# Antibody swaps against a Pseudoteredinibacter sigma factor

The target is RNA polymerase sigma-70 factor (ECF subfamily) from Pseudoteredinibacter: MNNSVAPQLTSSPAQIELWVLEAQAGDQQAIARLYQHFAKALERYALLQCSNKELAFDACQDSWESCCRKLKQLQDPAAFRAWIFRAVRNRITDLARKGLAEDQRKSHLELEQEQHIAEDRNHPLEEGLNLWKAVNALPLQERQCVYLFYQEEFSVKEIALTLGIADGTVKSQLSRGREHLRSALSTL

The starting antibody Fv, numbered sequentially along each chain (H: heavy, L: light, target residues unprefixed): VH: QVQLQQSGPELVRPGVSVKISCKGSGYTPRISADHWVKQSHAKSLEWIGVFLPEFELTNYNQKFKGRATMTVDKSSSTAYMELARLTSEDSAIYYCARSFSKRLSHFPMDYWGQGTSVTVSS VL: DIVLTQSPASLAVSLGQRATISCRASESVTYNGYSYMNWFQQKPGQPPKLLISAASNLESGVPARFIGSGSGTDFSLNIHPVEEDDTAMYFCQQFLNFPSTFGGGTKLEIK

Here is the predicted structure of the unmutated complex.
């Protein structure tokens, strides 16, 4: 079900920090609570970088396994959200680099198979108020900034840490993203 | 706790305009949508339009386009709807409704103001 | 515009029984697995209150005895068991397409 609509759907930053501290101390239930809280958001975030659901799912799983293994290395529990999102972003980049090499080897056969795979496009409301179509049309960095800022309510600093860019760049990307969304929505 | 407070009742003559305010308090997500809805004596509900303050973007029901104007004062969290060239058919209760969705779609009418009664008398 | 036709226009239901309200859309309001159909309750002298979004998603604070169902063009709101506090007008609403539209309403009385 969607985590979308009521103010009580967001866990507080303090609650997440507590779960991280408990998980660092070996509490397996805290790890499970962190997974339950983030899994869906991480999958959506991975899909911003690629449309291949299997690759996005693999990146999320790989990142969770790696982050759980390295969890005691995280010095600041408040940085967990940026840290796990960055791990997913980086893993997608790595898997996409491998997929590009395989695509060159398999190009004609794989193109026919990929084309018939039904997309879960979250088809935007035809003439309704669905921002997903417009968000998915943004350039990648704008798209990530907009997603993290509006959907996940990351601070500018958290986005900067996640993407490895300056705070000022995040602000300019959000401004451009808003303008592109405004343009897209003005067509009705 | 989210609350929407609308301006008080209006009694006006045909041909004039009315401007209704809708002031919000409490939690507000970074993206929200302000809807305006008319309810006539027959209890029927009619959507006037929607405004997304973050993008300064509006969509009006064609029936009201050119007569209704929606605006927002972000500093006071107050939405406004002005309806021009009123006739007796515009006598109704007017509601603001605000979406608090954190999702990038759907924008349901989660919270409603108490309504503003507008009476157009000849 | 998508026209929503509610039926019945009025019904009276004994305490503890089931009330069923239907809403038929002039064209599908379901797209890619999502139904853009909402249900509202409006008690006398009050604004509408959102009960159900996405045809079947129960809003926070709404009792589980309110059940929305349907897809495509045919939707229903079931209330079981009905309680005295359920006396109200009920409206369906679609927001797949602009303009958003509402059904004509159904008056529920408990008797």
């Amino acid at each position: 079900m969607n985590n979308s609509v009521a103010p009580q759907l967001t866990s507080s930053p303090a609650q997440i920090e507590l779960w991280v501290l408990e998980a660092q101390a070996g509490d397996q239930q805290a790890i499970a609570r962190l997974y339950q809280h983030f899994a869906k958001a991480l999958e959506r975030y991975a899909l911003l970088q690629c449309s291949n659901k299997e690759l996005a799912f693999d990146a999320c799983q790989d990142s969770w396994e790696s982050c759980c293994r390295k969890l005691k290395q995280l010095q600041d529990p408040a940085a967990f959200r940026a840290w796990i999102f960055r791990a997913v972003r980086n893993r997608i980049t790595d898997l996409a680099r491998k997929g590009l090499a395989e695509d060159q080897r398999k190009s004609h056969l794989e193109l026919e198979q990929e084309q018939h795979i039904a997309e879960d496009r979250n088809h935007p409301l035809e003439e309704g108020l669905n921002l997903w179509k417009a968000v998915n049309a943004l350039p990648l960095q704008e798209r990530q900034c907009v997603y993290l800022f509006y959907q996940e309510e990351f601070s500018v600093k958290e986005i900067a840490l996640t993407l490895g860019i300056a705070d000022g760049t995040v602000k300019s990307q959000l401004s451009r993203g808003r303008e592109h969304l405004r343009s897209a929505l003005s067509t009705l | 706790q989210v609350q929407l407070q609308q301006s008080g009742p209006e009694l006006v003559r045909p041909g004039v305009s009315v401007k209704i305010s809708c002031k919000g308090s409490g939690y507000t997500p970074r993206i929200s949508a302000d809807h305006w809805v008319k309810q006539s004596h027959a209890k029927s509900l009619e959507w006037i339009g929607v405004f997304l303050p973050e993008f300064e973007l509006t969509n009006y029901n064609q029936k009201f386009k050119g007569r209704a104007t929606m605006t927002v004062d972000k500093s006071s969290s107050t939405a406004y709807m002005e309806l021009a060239r009123l006739t007796s058919e515009d006598s109704a209760i007017y509601y603001c409704a605000r979406s608090f969705s954190k999702r990038l779609s759907h924008f349901p009418m989660d919270y409603w103001g108490q309504g503003t009664s507008v009476t157009v008398s000849s | 515009d998508i026209v929503l036709t509610q039926s019945p226009a009025s019904l009276a239901v004994s305490l503890g029984q089931r009330a069923t309200i239907s809403c038929r859309a002039s064209e599908s309001v379901t797209y890619n697995g999502y139904s853009y159909m909402n249900w509202f309750q409006q008690k006398p002298g009050q604004p509408p209150k959102l009960l159900i979004s996405a045809a079947s998603n129960l809003e926070s604070g709404v009792p589980a005895r309110f059940i929305g169902s349907g897809s495509g063009t045919d939707f229903s709101l079931n209330i079981h068991p009905v309680e005295e506090d359920d006396t109200a007008m009920y409206f369906c609403q679609q927001f797949l397409n602009f303009p958003s539209t509402f059904g004509g309403g159904t008056k529920l009385e408990i008797k």

Every structure here, and every rise, fall or tie in binding, is computed rather than measured.

## Swaps to H:Ile57, L:Ser99, L:Ala100

Problem: True or false: isoleucine in place of H:Leu57, serine in place of L:Pro99 and alanine in place of L:Ser100 would boost affinity.

Solution: False; predicted affinity stays about level. Isoleucine, similarly hydrophobic, keeps leucine's contacts with Arg182 and Leu185 as the pose shifts. Neither light-chain position steadily touches the target. The starting design remains the template, the best so far.

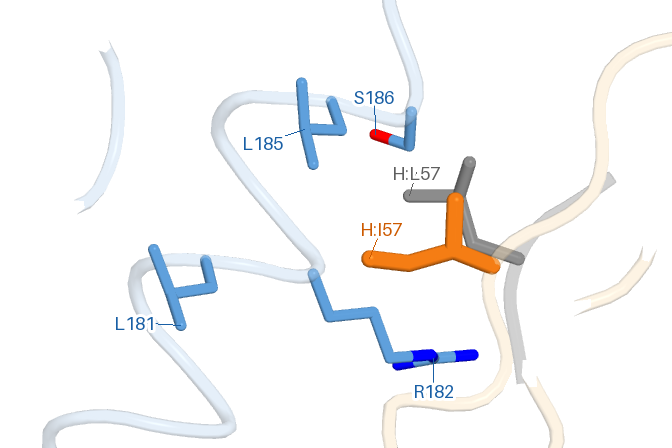
Isoleucine (orange) in place of H:Leu57 (gray), near target Arg182 and Leu185 (blue). The close-ups each come from a single predicted structure, whose polar contacts are dashed; the text follows the consensus of the predictions, so the two can differ.

## Swaps to H:Tyr55, H:Tyr105, L:Arg36

Problem: If I introduce tyrosine in place of both H:Phe55 and H:Ser105, and arginine in place of L:Tyr36, does binding go down?

Solution: Yes, predicted binding drops sharply, and no reliable complex emerges. In the template, H:Phe55 of CDR-H2 rests against Leu131, Arg178 and Leu181. An added hydroxyl may suit that largely nonpolar spot poorly, though the other swaps could also contribute.

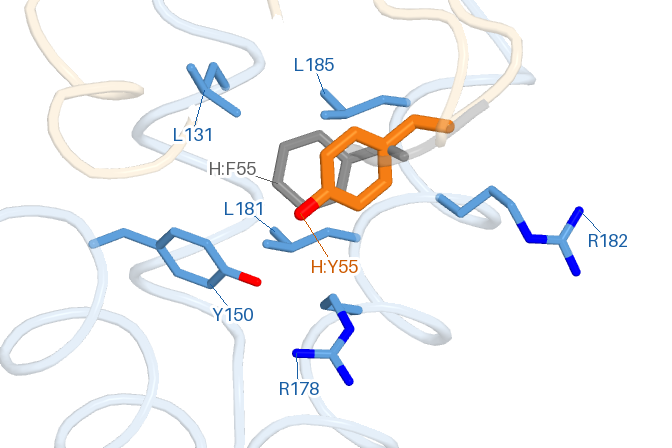
Tyrosine in place of H:Phe55, near Leu131, Arg178 and Leu181.

## Swaps to H:Tyr55, H:Gln56, L:Tyr95

Problem: Does tyrosine in place of both H:Phe55 and L:Phe95, with glutamine in place of H:Glu56, disrupt association?

Solution: Yes, predicted association is severely disrupted, and the mutant cannot be placed with confidence. Both phenylalanines normally touch leucines, with L:Phe95 meeting Leu129, so burying hydroxyls may be costly.

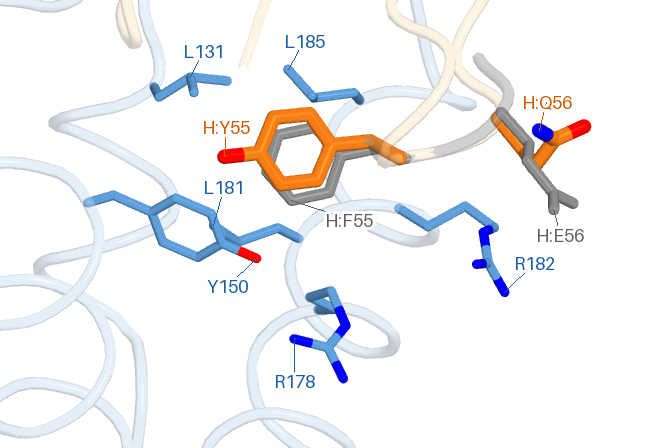
Tyrosine and glutamine in place of H:Phe55 and H:Glu56, overlaid on the template's pose near Leu131 and Arg182.

## Swaps to H:Ile58, H:Lys103, L:Phe31

Problem: True or false: isoleucine in place of H:Thr58, lysine in place of H:Arg103 and phenylalanine in place of L:Tyr31 would boost affinity.

Solution: True, predicted affinity goes up. Where arginine only grazes Gln151, the CDR-H3 lysine packs against it and forms a salt bridge with Glu153. In CDR-L1, L:Phe31 trades a hydrogen bond to His123 for contact with Glu126 and Glu127, while H:Ile58 makes no steady contact. The salt bridge plausibly helps, but no swap is isolated. All three enter the template.

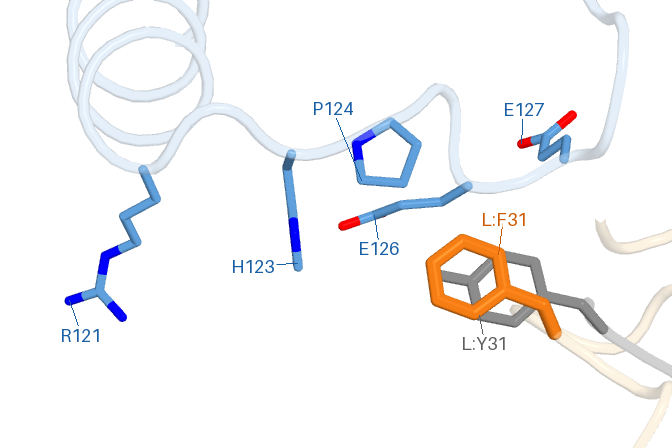
Phenylalanine in place of L:Tyr31, near His123, Glu126 and Glu127.

## Swaps to H:Arg103, H:Thr105, H:Asn106

Problem: With arginine in place of H:Lys103, threonine in place of H:Ser105 and asparagine in place of H:His106, does binding go down?

Solution: Yes, predicted binding drops. Arginine loses the Glu153 salt bridge and sits near the target's Arg44, where like charges may repel. Threonine keeps contact with Trp132, but asparagine loses the backbone hydrogen bond to Leu129.

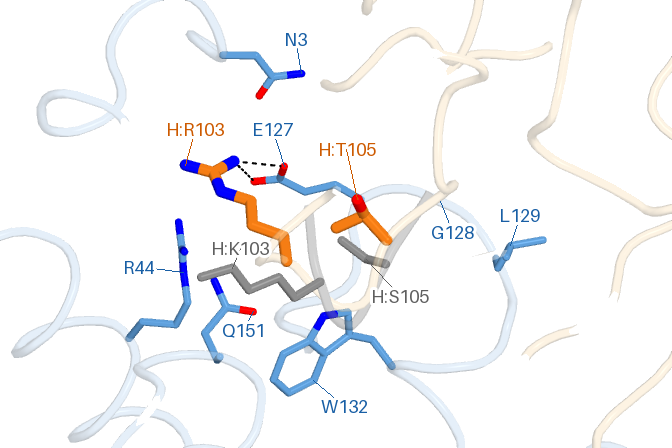
Threonine and arginine in place of H:Ser105 and H:Lys103, near Trp132, Gln151 and Arg44.

## Swaps to H:Val57, L:Met31, L:Phe36

Problem: Do valine in place of H:Leu57, methionine in place of L:Phe31 and phenylalanine in place of L:Tyr36 disrupt association?

Solution: Yes, modelled association is disrupted. The shorter valine keeps Leu185 and gains Arg182 but loses Leu129 and Leu188. Methionine finds no steady partner, and L:Phe36 lacks the hydroxyl that bonds to Glu127, so the grip on that target loop probably loosens.

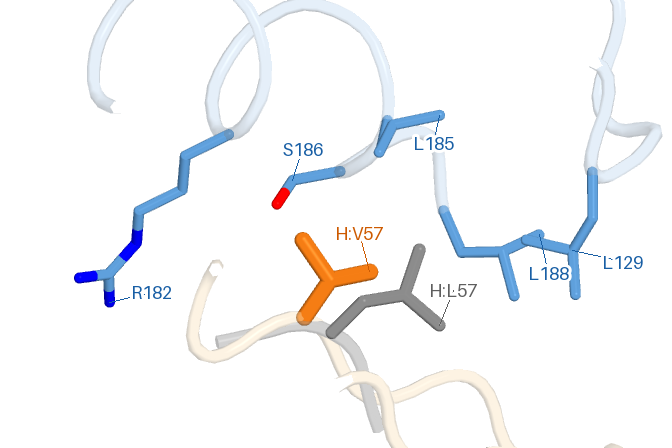
Valine in place of H:Leu57, near Leu129, Leu185 and Leu188.

## Swaps to H:Tyr106, L:Tyr31, L:Ser95

Problem: True or false: tyrosine in place of both H:His106 and L:Phe31, with serine in place of L:Phe95, would boost affinity.

Solution: False; predicted affinity goes down. L:Tyr31 gains a hydrogen bond to Glu127, but H:Tyr106 loses the backbone bond to Leu129, and the small serine hardly reaches that leucine. These losses may outweigh the gain.

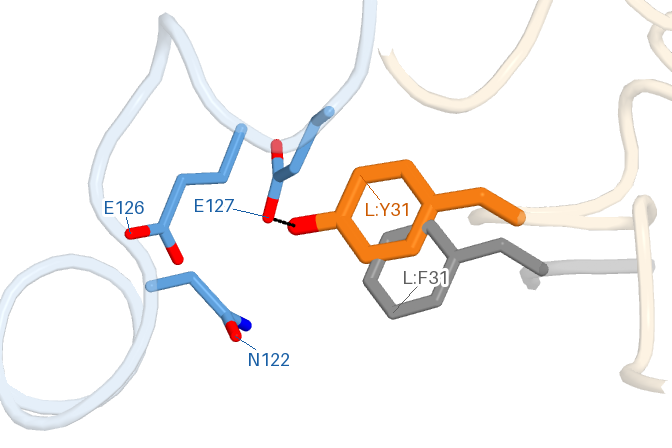
Tyrosine in place of L:Phe31, near Glu126 and Glu127.

## Swaps to L:Trp31, L:Pro95

Problem: So if I introduce tryptophan in place of L:Phe31 and proline in place of L:Phe95, does binding go down?

Solution: Yes, computed binding drops. Tryptophan lies against Lys133 instead of the two glutamates. Proline scarcely reaches Leu129, and H:Leu57 also leaves it as the pose shifts, suggesting poorer hydrophobic packing.

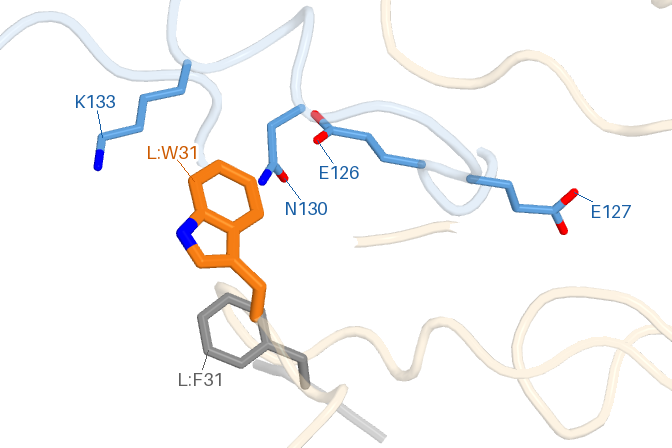
Tryptophan in place of L:Phe31, near Glu127 and Lys133.

## Swaps to H:Tyr55, H:Phe104, H:Asn105

Problem: Do tyrosine in place of H:Phe55, phenylalanine in place of H:Leu104 and asparagine in place of H:Ser105 disrupt association?

Solution: Yes, predicted association suffers greatly, leaving no trustworthy pose. The template's H:Leu104 nestles among Leu131, Trp132, Tyr147, Tyr150 and Gln151, where a ring may not fit. H:Tyr55 is also a suspect again.

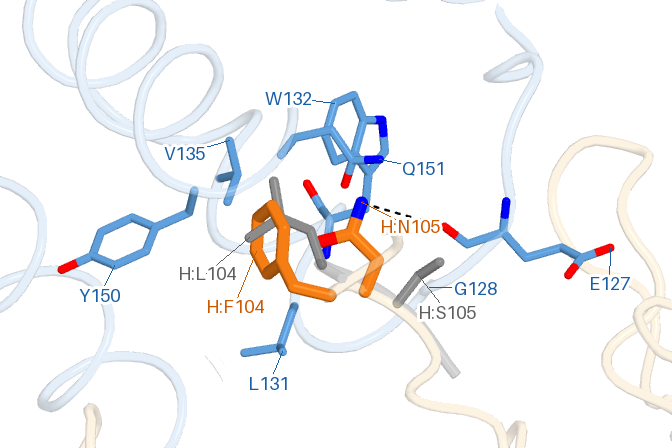
Phenylalanine and asparagine in place of H:Leu104 and H:Ser105, near Leu131 and Trp132.

## Swaps to H:Asp27, H:Val54, L:Pro31

Problem: True or false: aspartate in place of H:Tyr27, valine in place of H:Glu54 and proline in place of L:Phe31 would boost affinity.

Solution: False; predicted affinity falls steeply. Aspartate loses the hydrogen bond to Glu153 and may be repelled by it. Valine touches Tyr150, but its side chain cannot hydrogen-bond, and proline gives up Glu126 and Glu127.

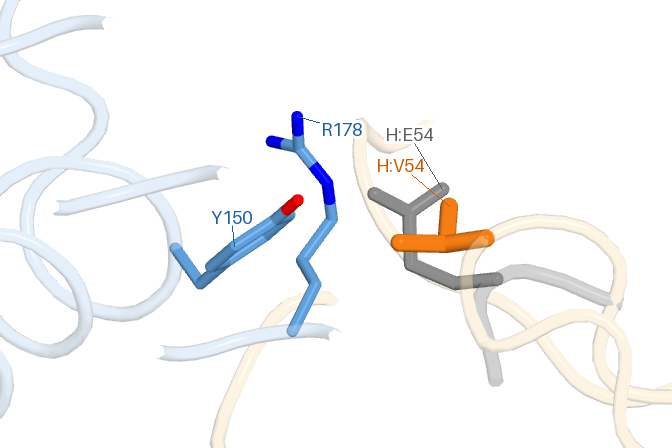
Valine in place of H:Glu54, near Tyr150 and Arg178.

## Swaps to H:Met30, H:Glu106, L:Lys36

Problem: With methionine in place of H:Arg30, glutamate in place of H:His106 and lysine in place of L:Tyr36, does binding go down?

Solution: No, predicted binding holds about steady. Methionine touches Phe149 but loses arginine's hydrogen bonds, while the other two positions disengage. The mutant adopts a different pose, and its contacts do not explain the tie. The template is unchanged.

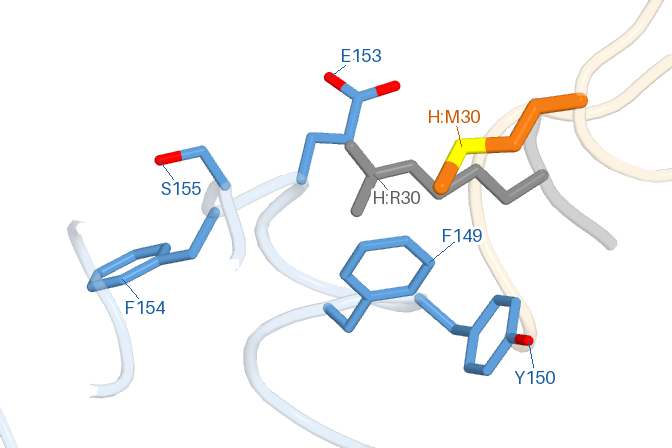
Methionine in place of H:Arg30, near Phe149 and Phe154.

## Swaps to H:Ile57, L:Glu32

Problem: Do isoleucine in place of H:Leu57 and glutamate in place of L:Asn32 disrupt association?

Solution: No, predicted association is promoted. Isoleucine settles on the helix bearing Leu181, Arg182 and Leu185, while glutamate has no steady contact. In the shifted pose, the H:Ile58 backbone bonds to Ser186 and Thr187, and H:Asn59 to the Leu185 backbone, perhaps outweighing H:Tyr27's lost bond to Glu153. H:Ile57 brings no gain in the first mutant, so context seems to matter. Both swaps join the template.

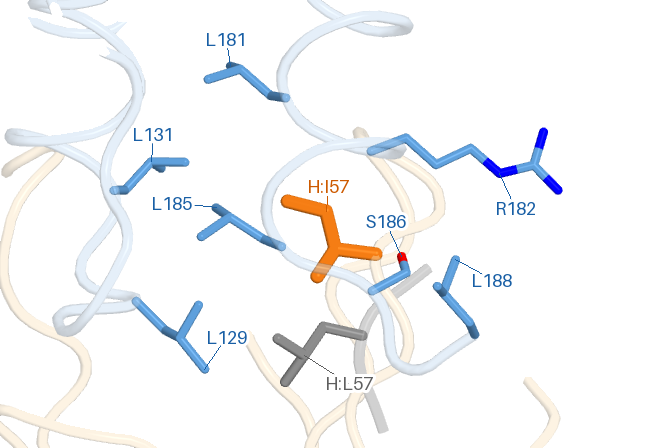
Isoleucine in place of H:Leu57, near Leu181, Arg182 and Leu185.

## Swaps to H:Leu57, H:Thr58, L:Tyr31

Problem: True or false: leucine in place of H:Ile57, threonine in place of H:Ile58 and tyrosine in place of L:Phe31 would boost affinity.

Solution: False; computed affinity goes down. Leucine retains only Leu185, threonine loses the bonds to Ser186 and Thr187, and tyrosine merely brushes Lys133, which phenylalanine rests against. H:Asn59 and H:Tyr60 also lose hydrogen bonds, suggesting that the target's tail matters.

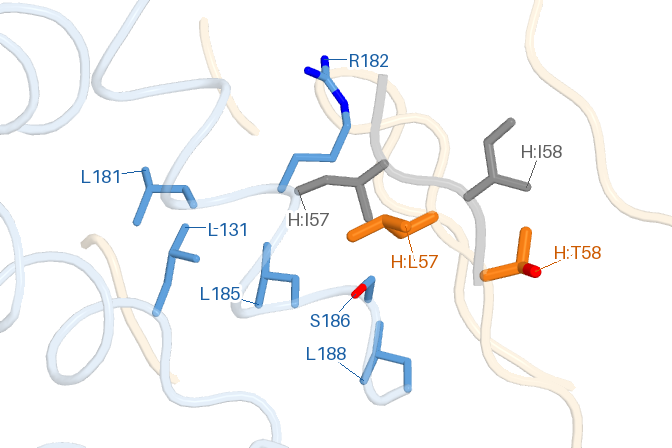
Leucine and threonine in place of H:Ile57 and H:Ile58, near Leu185 and Ser186.

## Swaps to H:Gln105, H:Leu107

Problem: If I introduce glutamine in place of H:Ser105 and leucine in place of H:Phe107, does binding go down?

Solution: No, modelled binding holds roughly steady. The longer glutamine reaches Trp132, and leucine preserves the hydrophobic contact with Leu131, which apparently needs no ring. Neither swap is kept.

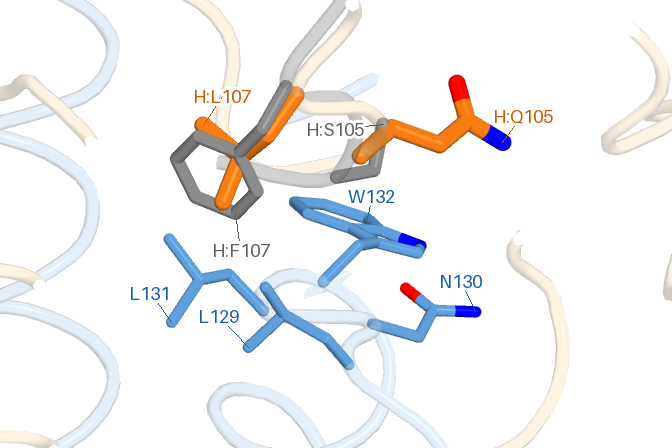
Glutamine and leucine in place of H:Ser105 and H:Phe107, near Leu131 and Trp132.

## Swaps to H:Asp56, H:Thr59, L:Asn96

Problem: Do aspartate in place of H:Glu56, threonine in place of H:Asn59 and asparagine in place of L:Leu96 disrupt association?

Solution: Yes, predicted association is badly disrupted, although aspartate gains a salt bridge with Arg182 and asparagine a backbone bond with Gly128. Threonine loses the hydrogen bond to Leu185, and H:Ile58 and H:Tyr60 lose theirs to Thr187. That network may be worth more than the new contacts.

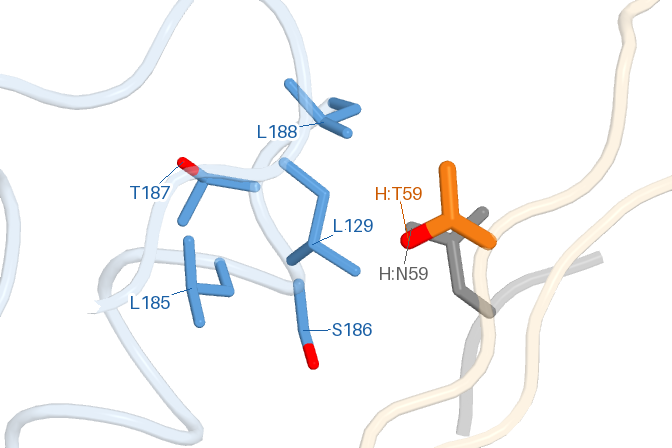
Threonine in place of H:Asn59, near Leu185 and Thr187.

## Swaps to H:Leu55, H:Ser102

Problem: True or false: leucine in place of H:Phe55 and serine in place of H:Lys102 would boost affinity.

Solution: False; predicted affinity goes down. Leucine misses Leu181, and neighboring H:Glu54 lets go of Tyr150. Serine forfeits only glancing contacts, so the missing ring is the likelier cause.

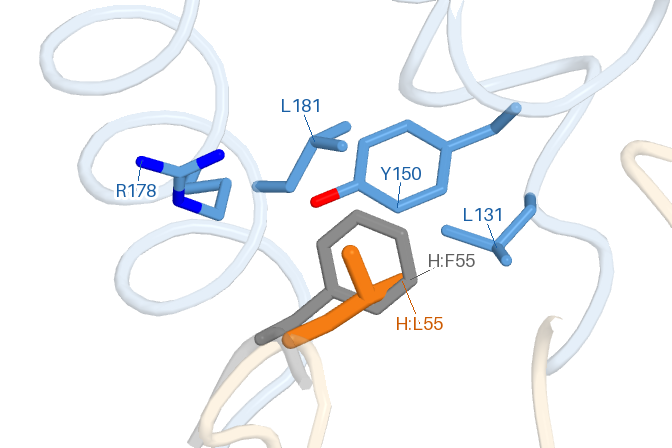
Leucine in place of H:Phe55, near Tyr150 and Leu181.

## Swaps to H:Trp54, H:Met105

Problem: So with tryptophan in place of H:Glu54 and methionine in place of H:Ser105, does binding go down?

Solution: Yes, predicted binding drops. The bulky tryptophan only skims Tyr150, losing glutamate's hydrogen bond. Methionine's new contact with Trp132 apparently cannot compensate.

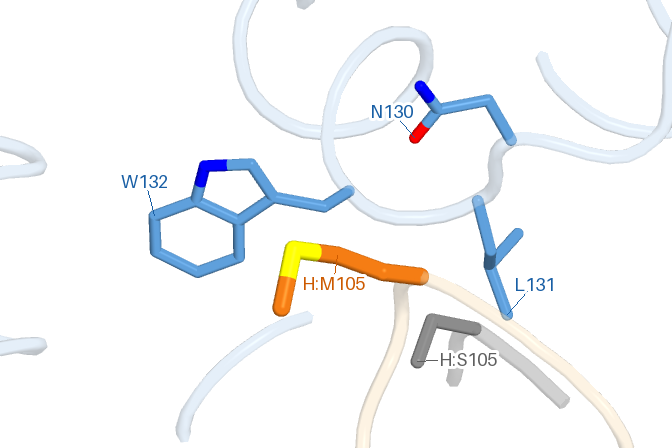
Methionine in place of H:Ser105, near Asn130 and Trp132.

## What does this target want from a binder?

The best design overall is the last template: VH: QVQLQQSGPELVRPGVSVKISCKGSGYTPRISADHWVKQSHAKSLEWIGVFLPEFEIINYNQKFKGRATMTVDKSSSTAYMELARLTSEDSAIYYCARSFSKKLSHFPMDYWGQGTSVTVSS VL: DIVLTQSPASLAVSLGQRATISCRASESVTFEGYSYMNWFQQKPGQPPKLLISAASNLESGVPARFIGSGSGTDFSLNIHPVEEDDTAMYFCQQFLNFPSTFGGGTKLEIK

It carries H:Ile57, H:Ile58, H:Lys103, L:Phe31 and L:Glu32. It is predicted to bind better than the start, with moderate confidence in its interface.

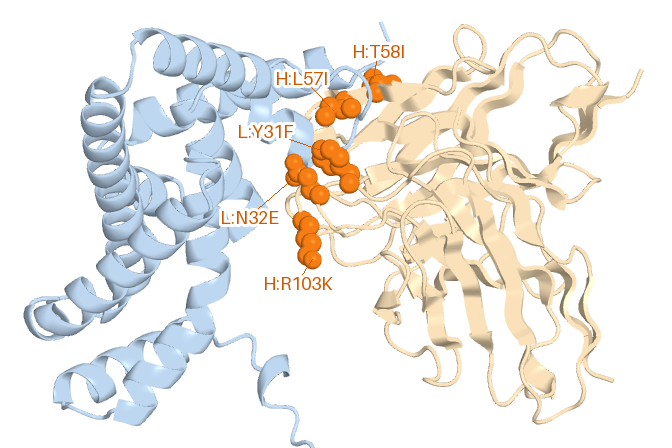
The final complex, with the target pale blue, the binder pale orange and changed side chains as orange spheres.

The predictions favor a hydrophobic core: phenylalanine at H:55 against Leu131, Tyr150, Arg178 and Leu181, leucine at H:104 against Leu131, Trp132 and Val135, and, in this background, isoleucine at H:57 beside Leu185. Around it, they favor hydrogen bonds from H:Glu54 to Tyr150 and from H:Ile58, H:Asn59 and H:Tyr60 to the target's tail. They also lean toward lysine at H:103 and phenylalanine at L:31 and L:95, while H:107 tolerates leucine.

Because swaps come in groups, the cautions are inferences. The predictions argue against a larger residue at H:104, a nonpolar one at H:54, swaps that break the bonds to the tail, and especially tyrosine at H:55, which appears in every mutant that lacks a reliable pose.